The target is bacterial ribose-5-phosphate isomerase B.

Target sequence: MKLGVCSDHAGYQLKEQVKEWLAAMQIECVDYGTHSEERCDYPDYAHQLAFAIQMGTVDRGIAICGTGNGMAMTLNKYNVIRAGLAWNEDIAKLIRAHNDANVLVMPARFIETAEAERCLHAFLDTPFEGGRHKERIDKMVLPTC

Starting minibinder: SALERLIQETKVYIAWLKRQRAKIRQALRDNKAGIRPLSPKVEEAAKKEVRVISDFIAELERKLRAMQRRLRRLQQ

The predicted pose of the binder on its target:
Amino acid sequence: MKLGVCSDHAGYQLKEQVKEWLAAMQIECVDYGTHSEERCDYPDYAHQLAFAIQMGTVDRGIAICGTGNGMAMTLNKYNVIRAGLAWNEDIAKLIRAHNDANVLVMPARFIETAEAERCLHAFLDTPFEGGRHKERIDKMVLPTC
Amino acid sequence: SALERLIQETKVYIAWLKRQRAKIRQALRDNKAGIRPLSPKVEEAAKKEVRVISDFIAELERKLRAMQRRLRRLQQ
């Protein structure tokens, strides 16, 4: 499994911590930015992650901004992406188990480091349950017309 | 078709990435000339951003060519 990671400036420190955790797990990741604490606009990095997933360059993503909402909203504009906003371990398990999330979004200003680590593990380790959840997911994309 | 739409979207996104890289490169040139100085930390981040964008453009261009070949085969 190969991951993409991205953040804005508010998520920068947590993104760097996620990269360290992934390295310790020997999981390859690509960092699509931001690359400093300099103020920036989250959509610029969300689009890089989204296209990387769409093209198969990475399998899943981790995206981080202040509340997580901007990252989640931008990523979820892409039909192939199911970005789940999680601020605790239970939610991180459920976005995998029930929603087949391929991006974990974390709210840097509202999550403690130890909880973020638990969310990352839950996201990586929890399988999708399928069944009725698959049927619901198949309804998410609007028909083109 | 879905493949035709993805090809077009990828072309548009590559063009946007190239414009962003050009803006960053201009900021780096302005810094070197002393016009709008950047701190060393911000300068290094900007250089890294250029490298990351450039690698990604190269990857997207490879994927684009493969998609275009696939489209031509489907239209034969």

Every structure and binding outcome here is a computed prediction, not a measurement.

## V52D

Put simply, V52D is predicted to make this binder stick less tightly than the starting design, which stays as the baseline. V52, in the binder's second helix, only grazes target residues D31, H35 and Q48. Aspartate adds a hydrogen bond to H35, but the binder's E49 stops packing on that histidine, and its L6 loses touch with target Q54.

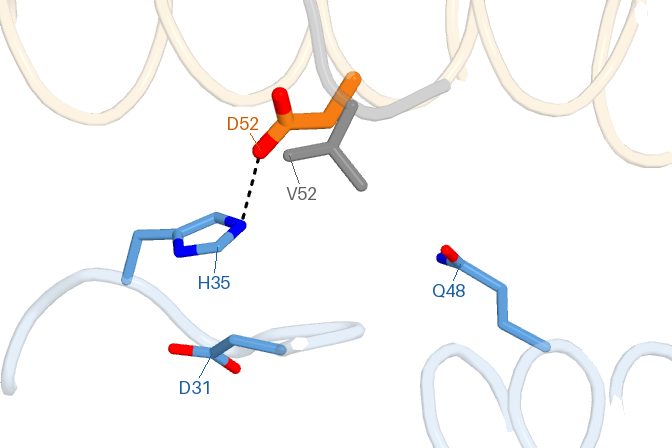
V52D near target D31, H35 and Q48, with the old side chain gray, the new one orange and target residues blue. Here and below, any dashes link polar atoms that lie close in one sampled model; the text follows the consensus of the predictions, so the two can differ.

## E9W

E9W is a large predicted loss for binding. The glutamate, in the binder's first helix, lightly brushes target F51 and Q54. Tryptophan might seem a natural partner for F51, but the variant has no reliable bound model, so the cause is unclear.

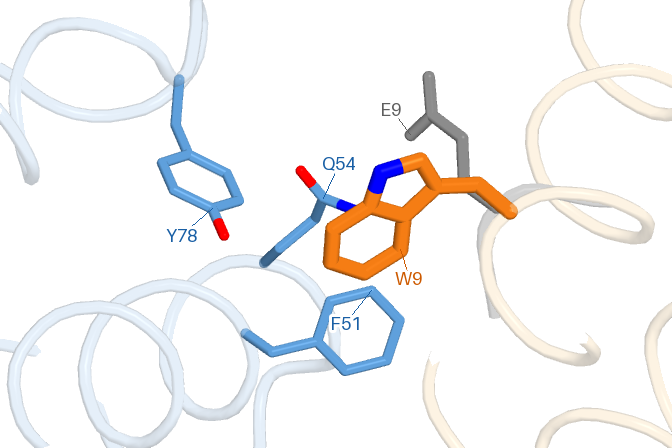
E9W beside target F51, Q54 and Y78.

## V52E

The modelled interaction of the V52E variant loses strength against the baseline. Glutamate both hydrogen-bonds to target H35 and rests against it, while binder L6 again loses target Q54. Both acids gain a hydrogen bond yet fare worse than valine, perhaps because it cannot repay the cost of partly burying a charge near target D31.

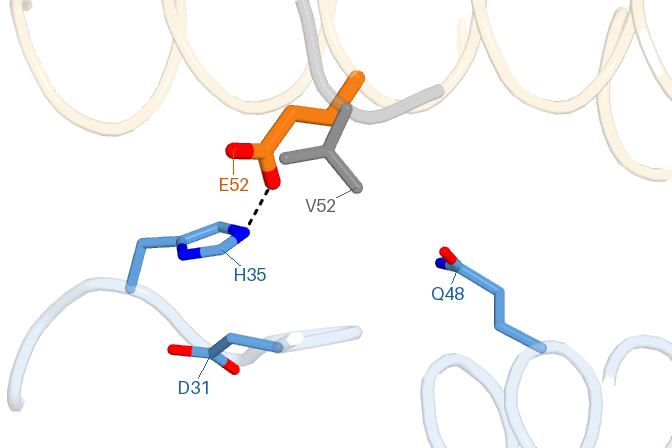
V52E with target D31, H35 and Q48.

## K63M

The binder bearing K63M is expected to engage the target far less tightly than the baseline does. K63, in the second helix, lies against target M55. Methionine offers a similarly long chain but yields no trustworthy pose, suggesting that lysine's charged tip matters too.

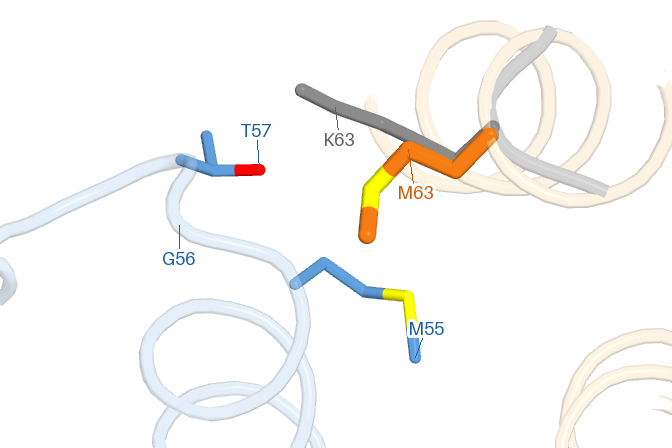
K63M laid onto the baseline's pose, near target M55, G56 and T57.

## L6P

L6P makes the binder's predicted grip much weaker. Leucine in the first helix packs against target Q54 and M55, whereas the proline variant cannot be placed with confidence. Proline lacks the backbone hydrogen-bond donor that helices use, so it may distort the helix as well as remove that packing.

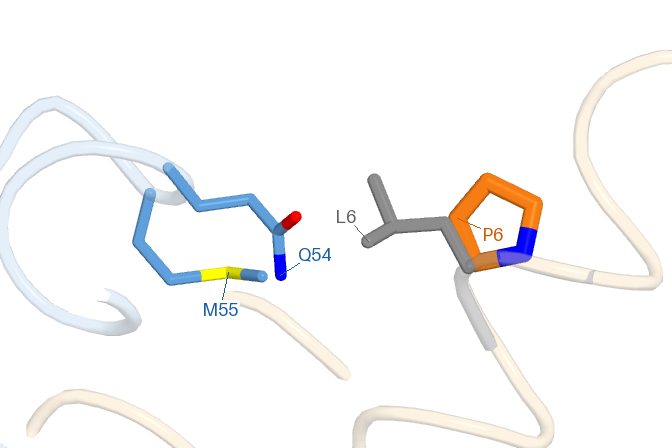
L6P laid onto the baseline's pose, beside target Q54 and M55.

## F56W

F56W is a heavy loss for computed binding. This second-helix phenylalanine nestles among target Y32, Q48, F51 and A52. With tryptophan, no dependable complex emerges, plausibly because the larger ring does not fit the same space.

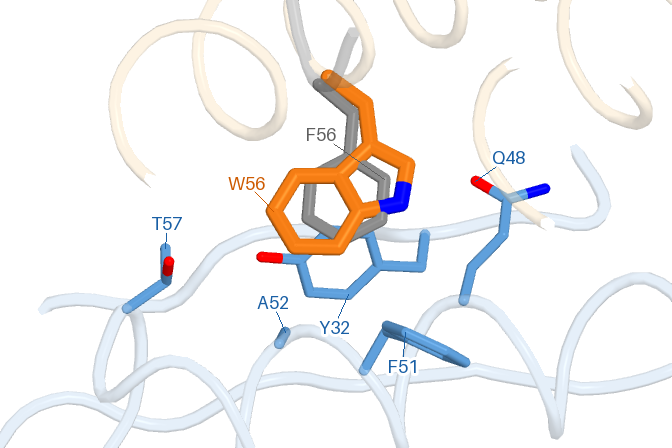
F56W among target Y32, Q48, F51, A52 and T57.

## A45L

The A45L variant's predicted interaction falls far below the baseline's. The small second-helix alanine sits against H35 in a target loop. Leucine leaves the binder's placement uncertain, and its branched side chain may simply need too much room.

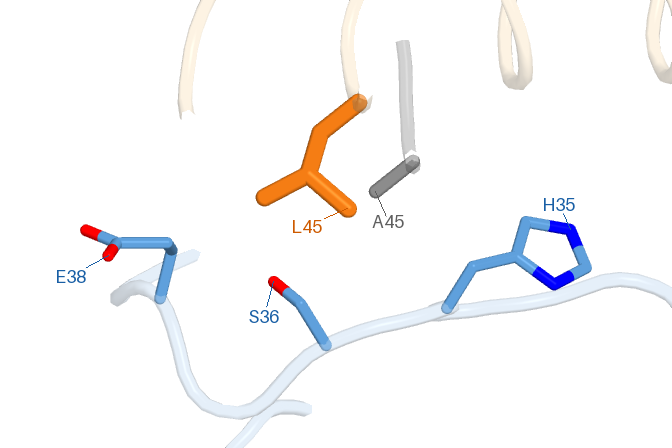
A45L facing target H35, S36 and E38.

## V52I

With V52I, the binder is predicted to hold the target far less tightly. Valine only skims target D31, H35 and Q48, and isoleucine adds just one carbon, yet the variant finds no convincing pose. The contacts do not explain so large an effect.

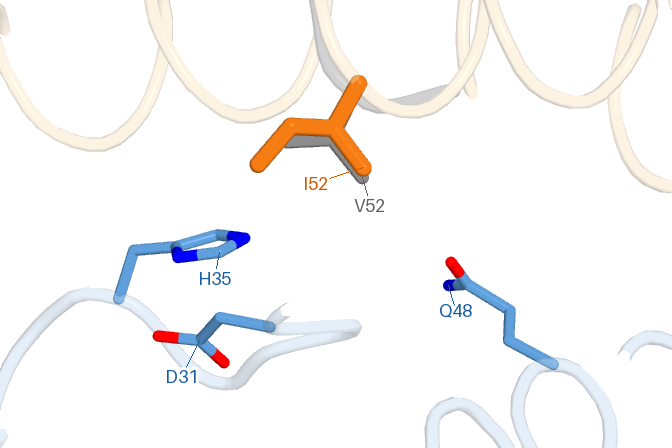
V52I near target D31, H35 and Q48.

## A45G

Put simply, A45G is predicted to make this binder stick much more tightly, and it becomes the new baseline. Removing alanine's methyl group leaves only a faint contact with target H35, while binder V52 now packs against target Y32. Glycine usually costs a helix some stability, but here it may let the second helix settle better against the target loop.

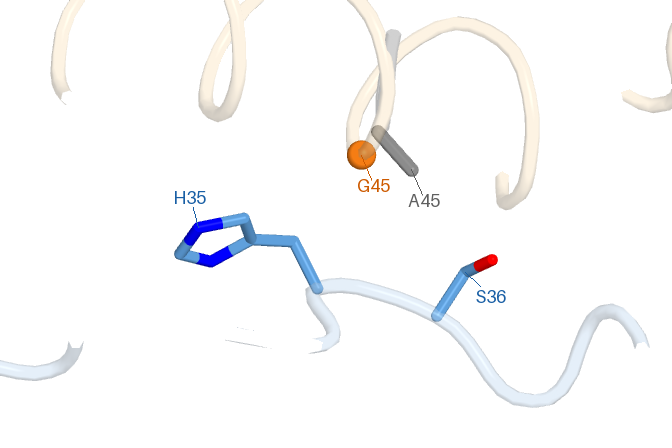
A45G beside target H35 and S36.

## V52F

V52F is a large predicted loss against the new baseline. Phenylalanine keeps valine's contact with target Y32 and extends to H35 and Q48. However, binder K48 and E49 stop packing on H35, and binder L6 loses target Q54. The ring appears to make its contacts at the expense of others, and valine remains preferred over every replacement tried.

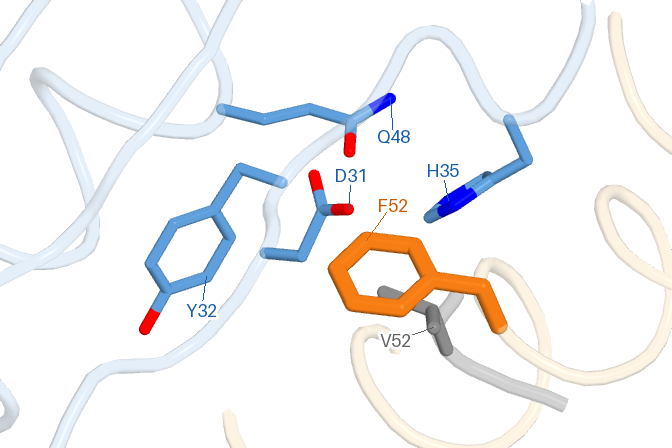
V52F among target D31, Y32, H35 and Q48.

## G45N

The G45N variant's computed interaction is far weaker than the baseline's. Asparagine puts a polar side chain where glycine just grazes target H35, and no reliable pose results. As with leucine, crowding is a likely cause.

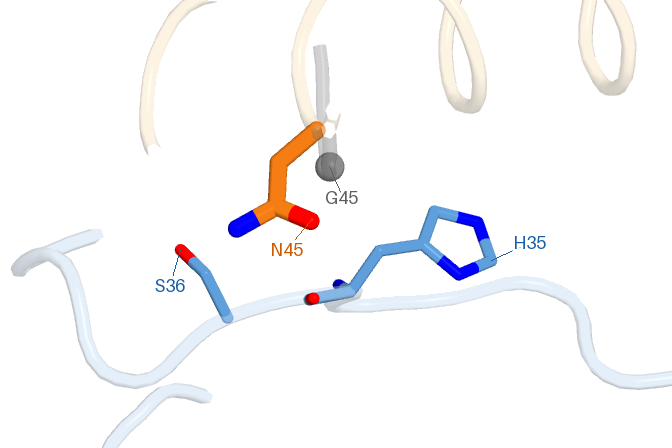
G45N next to target H35 and S36.

## G45Q

The binder bearing G45Q is expected to engage the target much less tightly. Glutamine is longer and more flexible than asparagine, but it too leaves the complex poorly defined. Glycine outranks alanine, and the larger residues all fare badly, which points to limited space beside target H35 regardless of polarity.

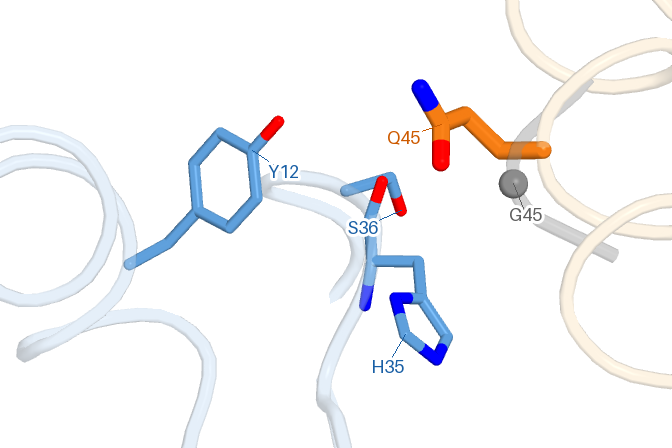
G45Q with target Y12, H35 and S36.

## K63T

K63T greatly loosens the binder's predicted hold. In the current baseline, lysine lies along target M55 and hydrogen-bonds to its backbone. Threonine keeps the packing but loses the bond. Binder T10 and M67 also lose M55, although binder L17 gains target Q48. Together with K63M, this suggests that the position needs both reach and a hydrogen-bond donor.

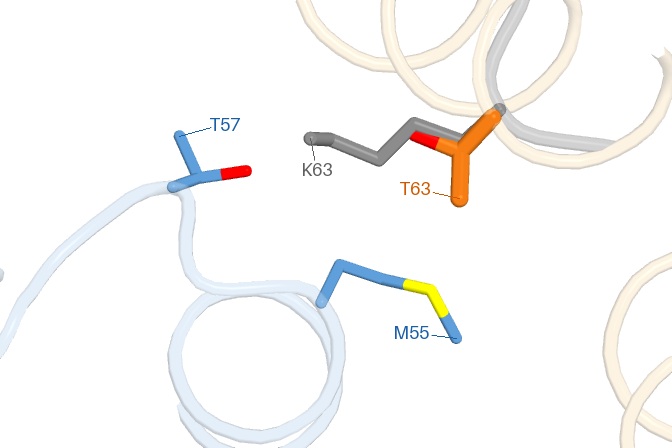
K63T beside target M55 and T57.

## K41E

K41E is roughly binding-neutral in the prediction and is not carried forward. The second-helix lysine scarcely reaches target S36. Glutamate packs against that serine but brings its negative charge near target E37, so the two effects may cancel.

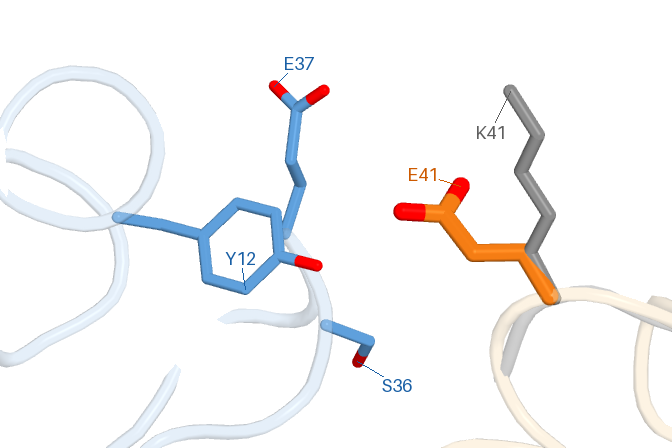
K41E near target Y12, S36 and E37.

## R5Y

The R5Y variant's modelled interaction keeps about the strength of the baseline, which stays in place. Neither arginine nor tyrosine at this first-helix position touches the target consistently. Binder E9 gains packing on target F51, with no clear benefit.

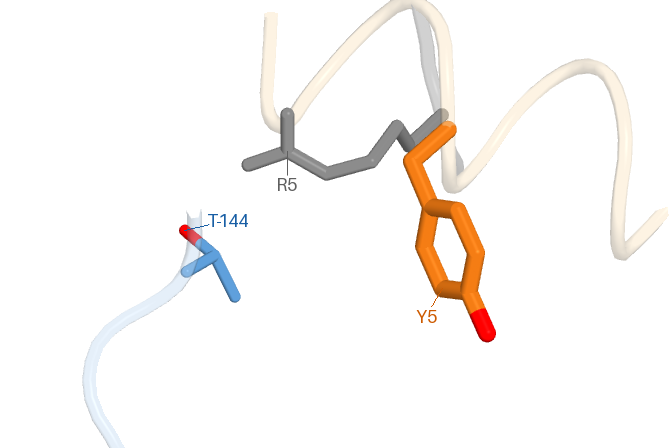
R5Y shown with target T144.

## Q20N

The binder bearing Q20N is predicted to engage the target about as tightly as the baseline does, and the edit is not kept. Shortening this first-helix amide probably matters little because neither version makes a lasting target contact. Binder L60 picks up packing on target M55 without shifting the outcome.

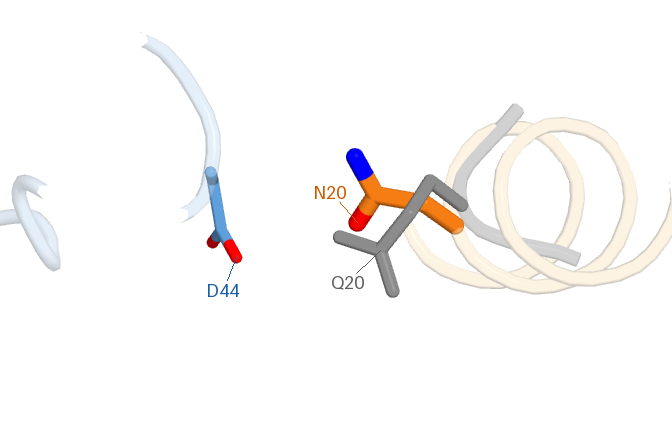
Q20N shown with target D44.

## E59Y

E59Y is predicted to make the binder stick far less tightly. The second-helix glutamate rests against the target's loop residue T57 and hydrogen-bonds to it. The tyrosine variant has no credible bound arrangement, perhaps because a bulky, rigid ring cannot reproduce that geometry.

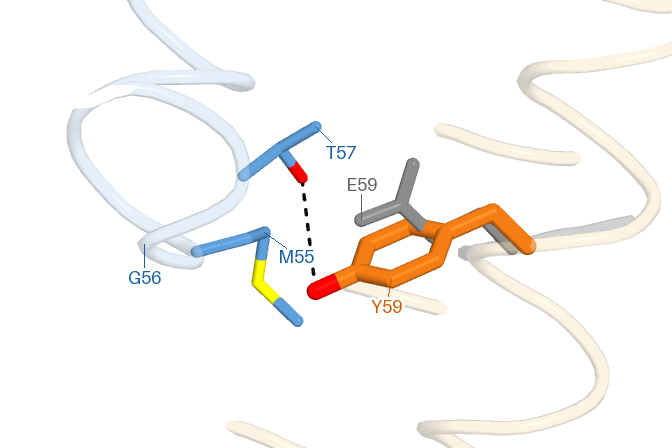
E59Y beside target M55, G56 and T57.

## A46K

A46K is a predicted gain for binding and joins A45G in the baseline. Alanine at this second-helix position has no steady partner, whereas lysine forms a salt bridge with E38 in a target loop. Its length and positive charge likely let it use an acidic group that alanine cannot reach.

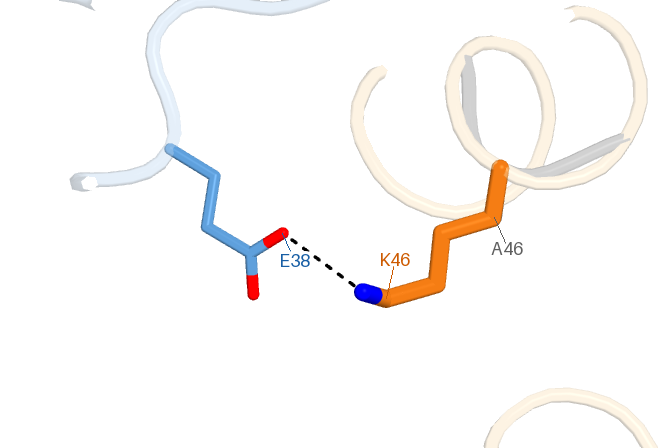
A46K with target E38.

## Y13F

The Y13F variant's computed interaction gains strength over the baseline, and the edit is kept. In the first helix, tyrosine packs against target H47, Q48 and F51 and hydrogen-bonds to the Q48 backbone. Phenylalanine, lacking the hydroxyl, retains only H47 and F51.

Other contacts shift too. Binder W16 gains target H47 and Q48, and binder T10 trades target M55 for F51. Meanwhile, binder L6 loses target Q54, and binder E49 loses a hydrogen bond to target Y45. Better packing along the target helix may outweigh those losses.

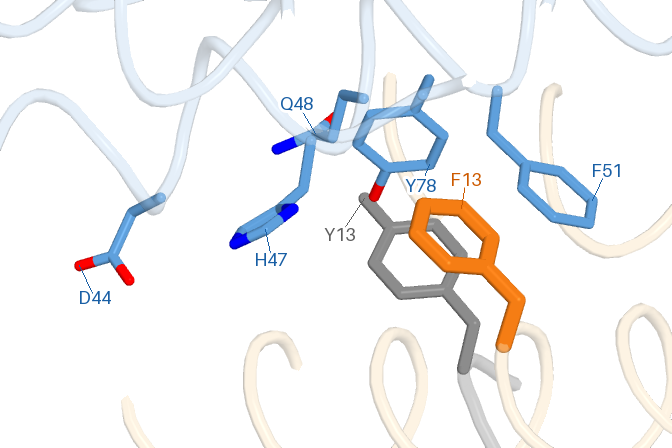
Y13F among target D44, H47, Q48, F51 and Y78.

## What this target wants

The best design combines Y13F, A45G and A46K. It has a confidently modelled interface and is predicted to bind far better than the start.

Final sequence: SALERLIQETKVFIAWLKRQRAKIRQALRDNKAGIRPLSPKVEEGKKKEVRVISDFIAELERKLRAMQRRLRRLQQ

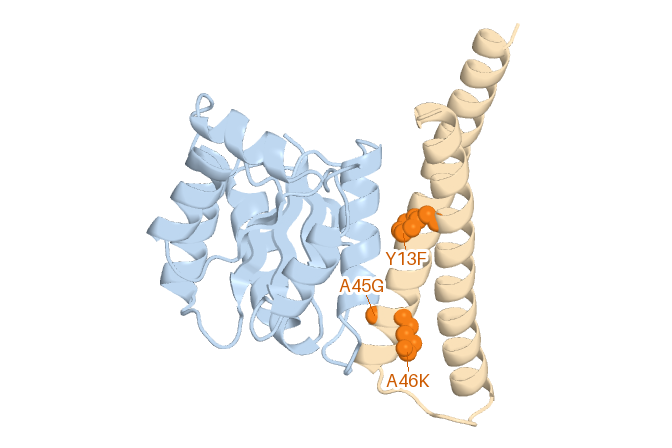
The final complex, with the target pale blue, the binder pale orange and side chains that differ from the start as orange spheres.

The predictions favor a largely hydrophobic binder face against the target's helical stretch from D44 to M55. The binder's F13, W16 and F56 supply aromatic rings, supported by L6, T10, L17, L60 and M67. Phenylalanine is preferred to tyrosine at 13 and to tryptophan at 56.

Against the target loop carrying Y32 and H35, they favor compact residues: glycine at binder position 45 and valine at 52, with binder K48 and E49 resting on H35. Long, charged side chains suit the specific polar contacts, with binder K46 pairing with target E38, binder E59 bonding to target T57, and binder K63 reaching the backbone of target M55.

The predictions argue against larger side chains at binder position 45, acids or extra bulk at 52, proline at 6, tryptophan at 9, and giving up the hydrogen bonds at 59 and 63. The edits tried at 5, 20 and 41 make little difference. On this surface, a new contact is worth judging alongside those it displaces, and trimming a side chain can improve the predicted fit.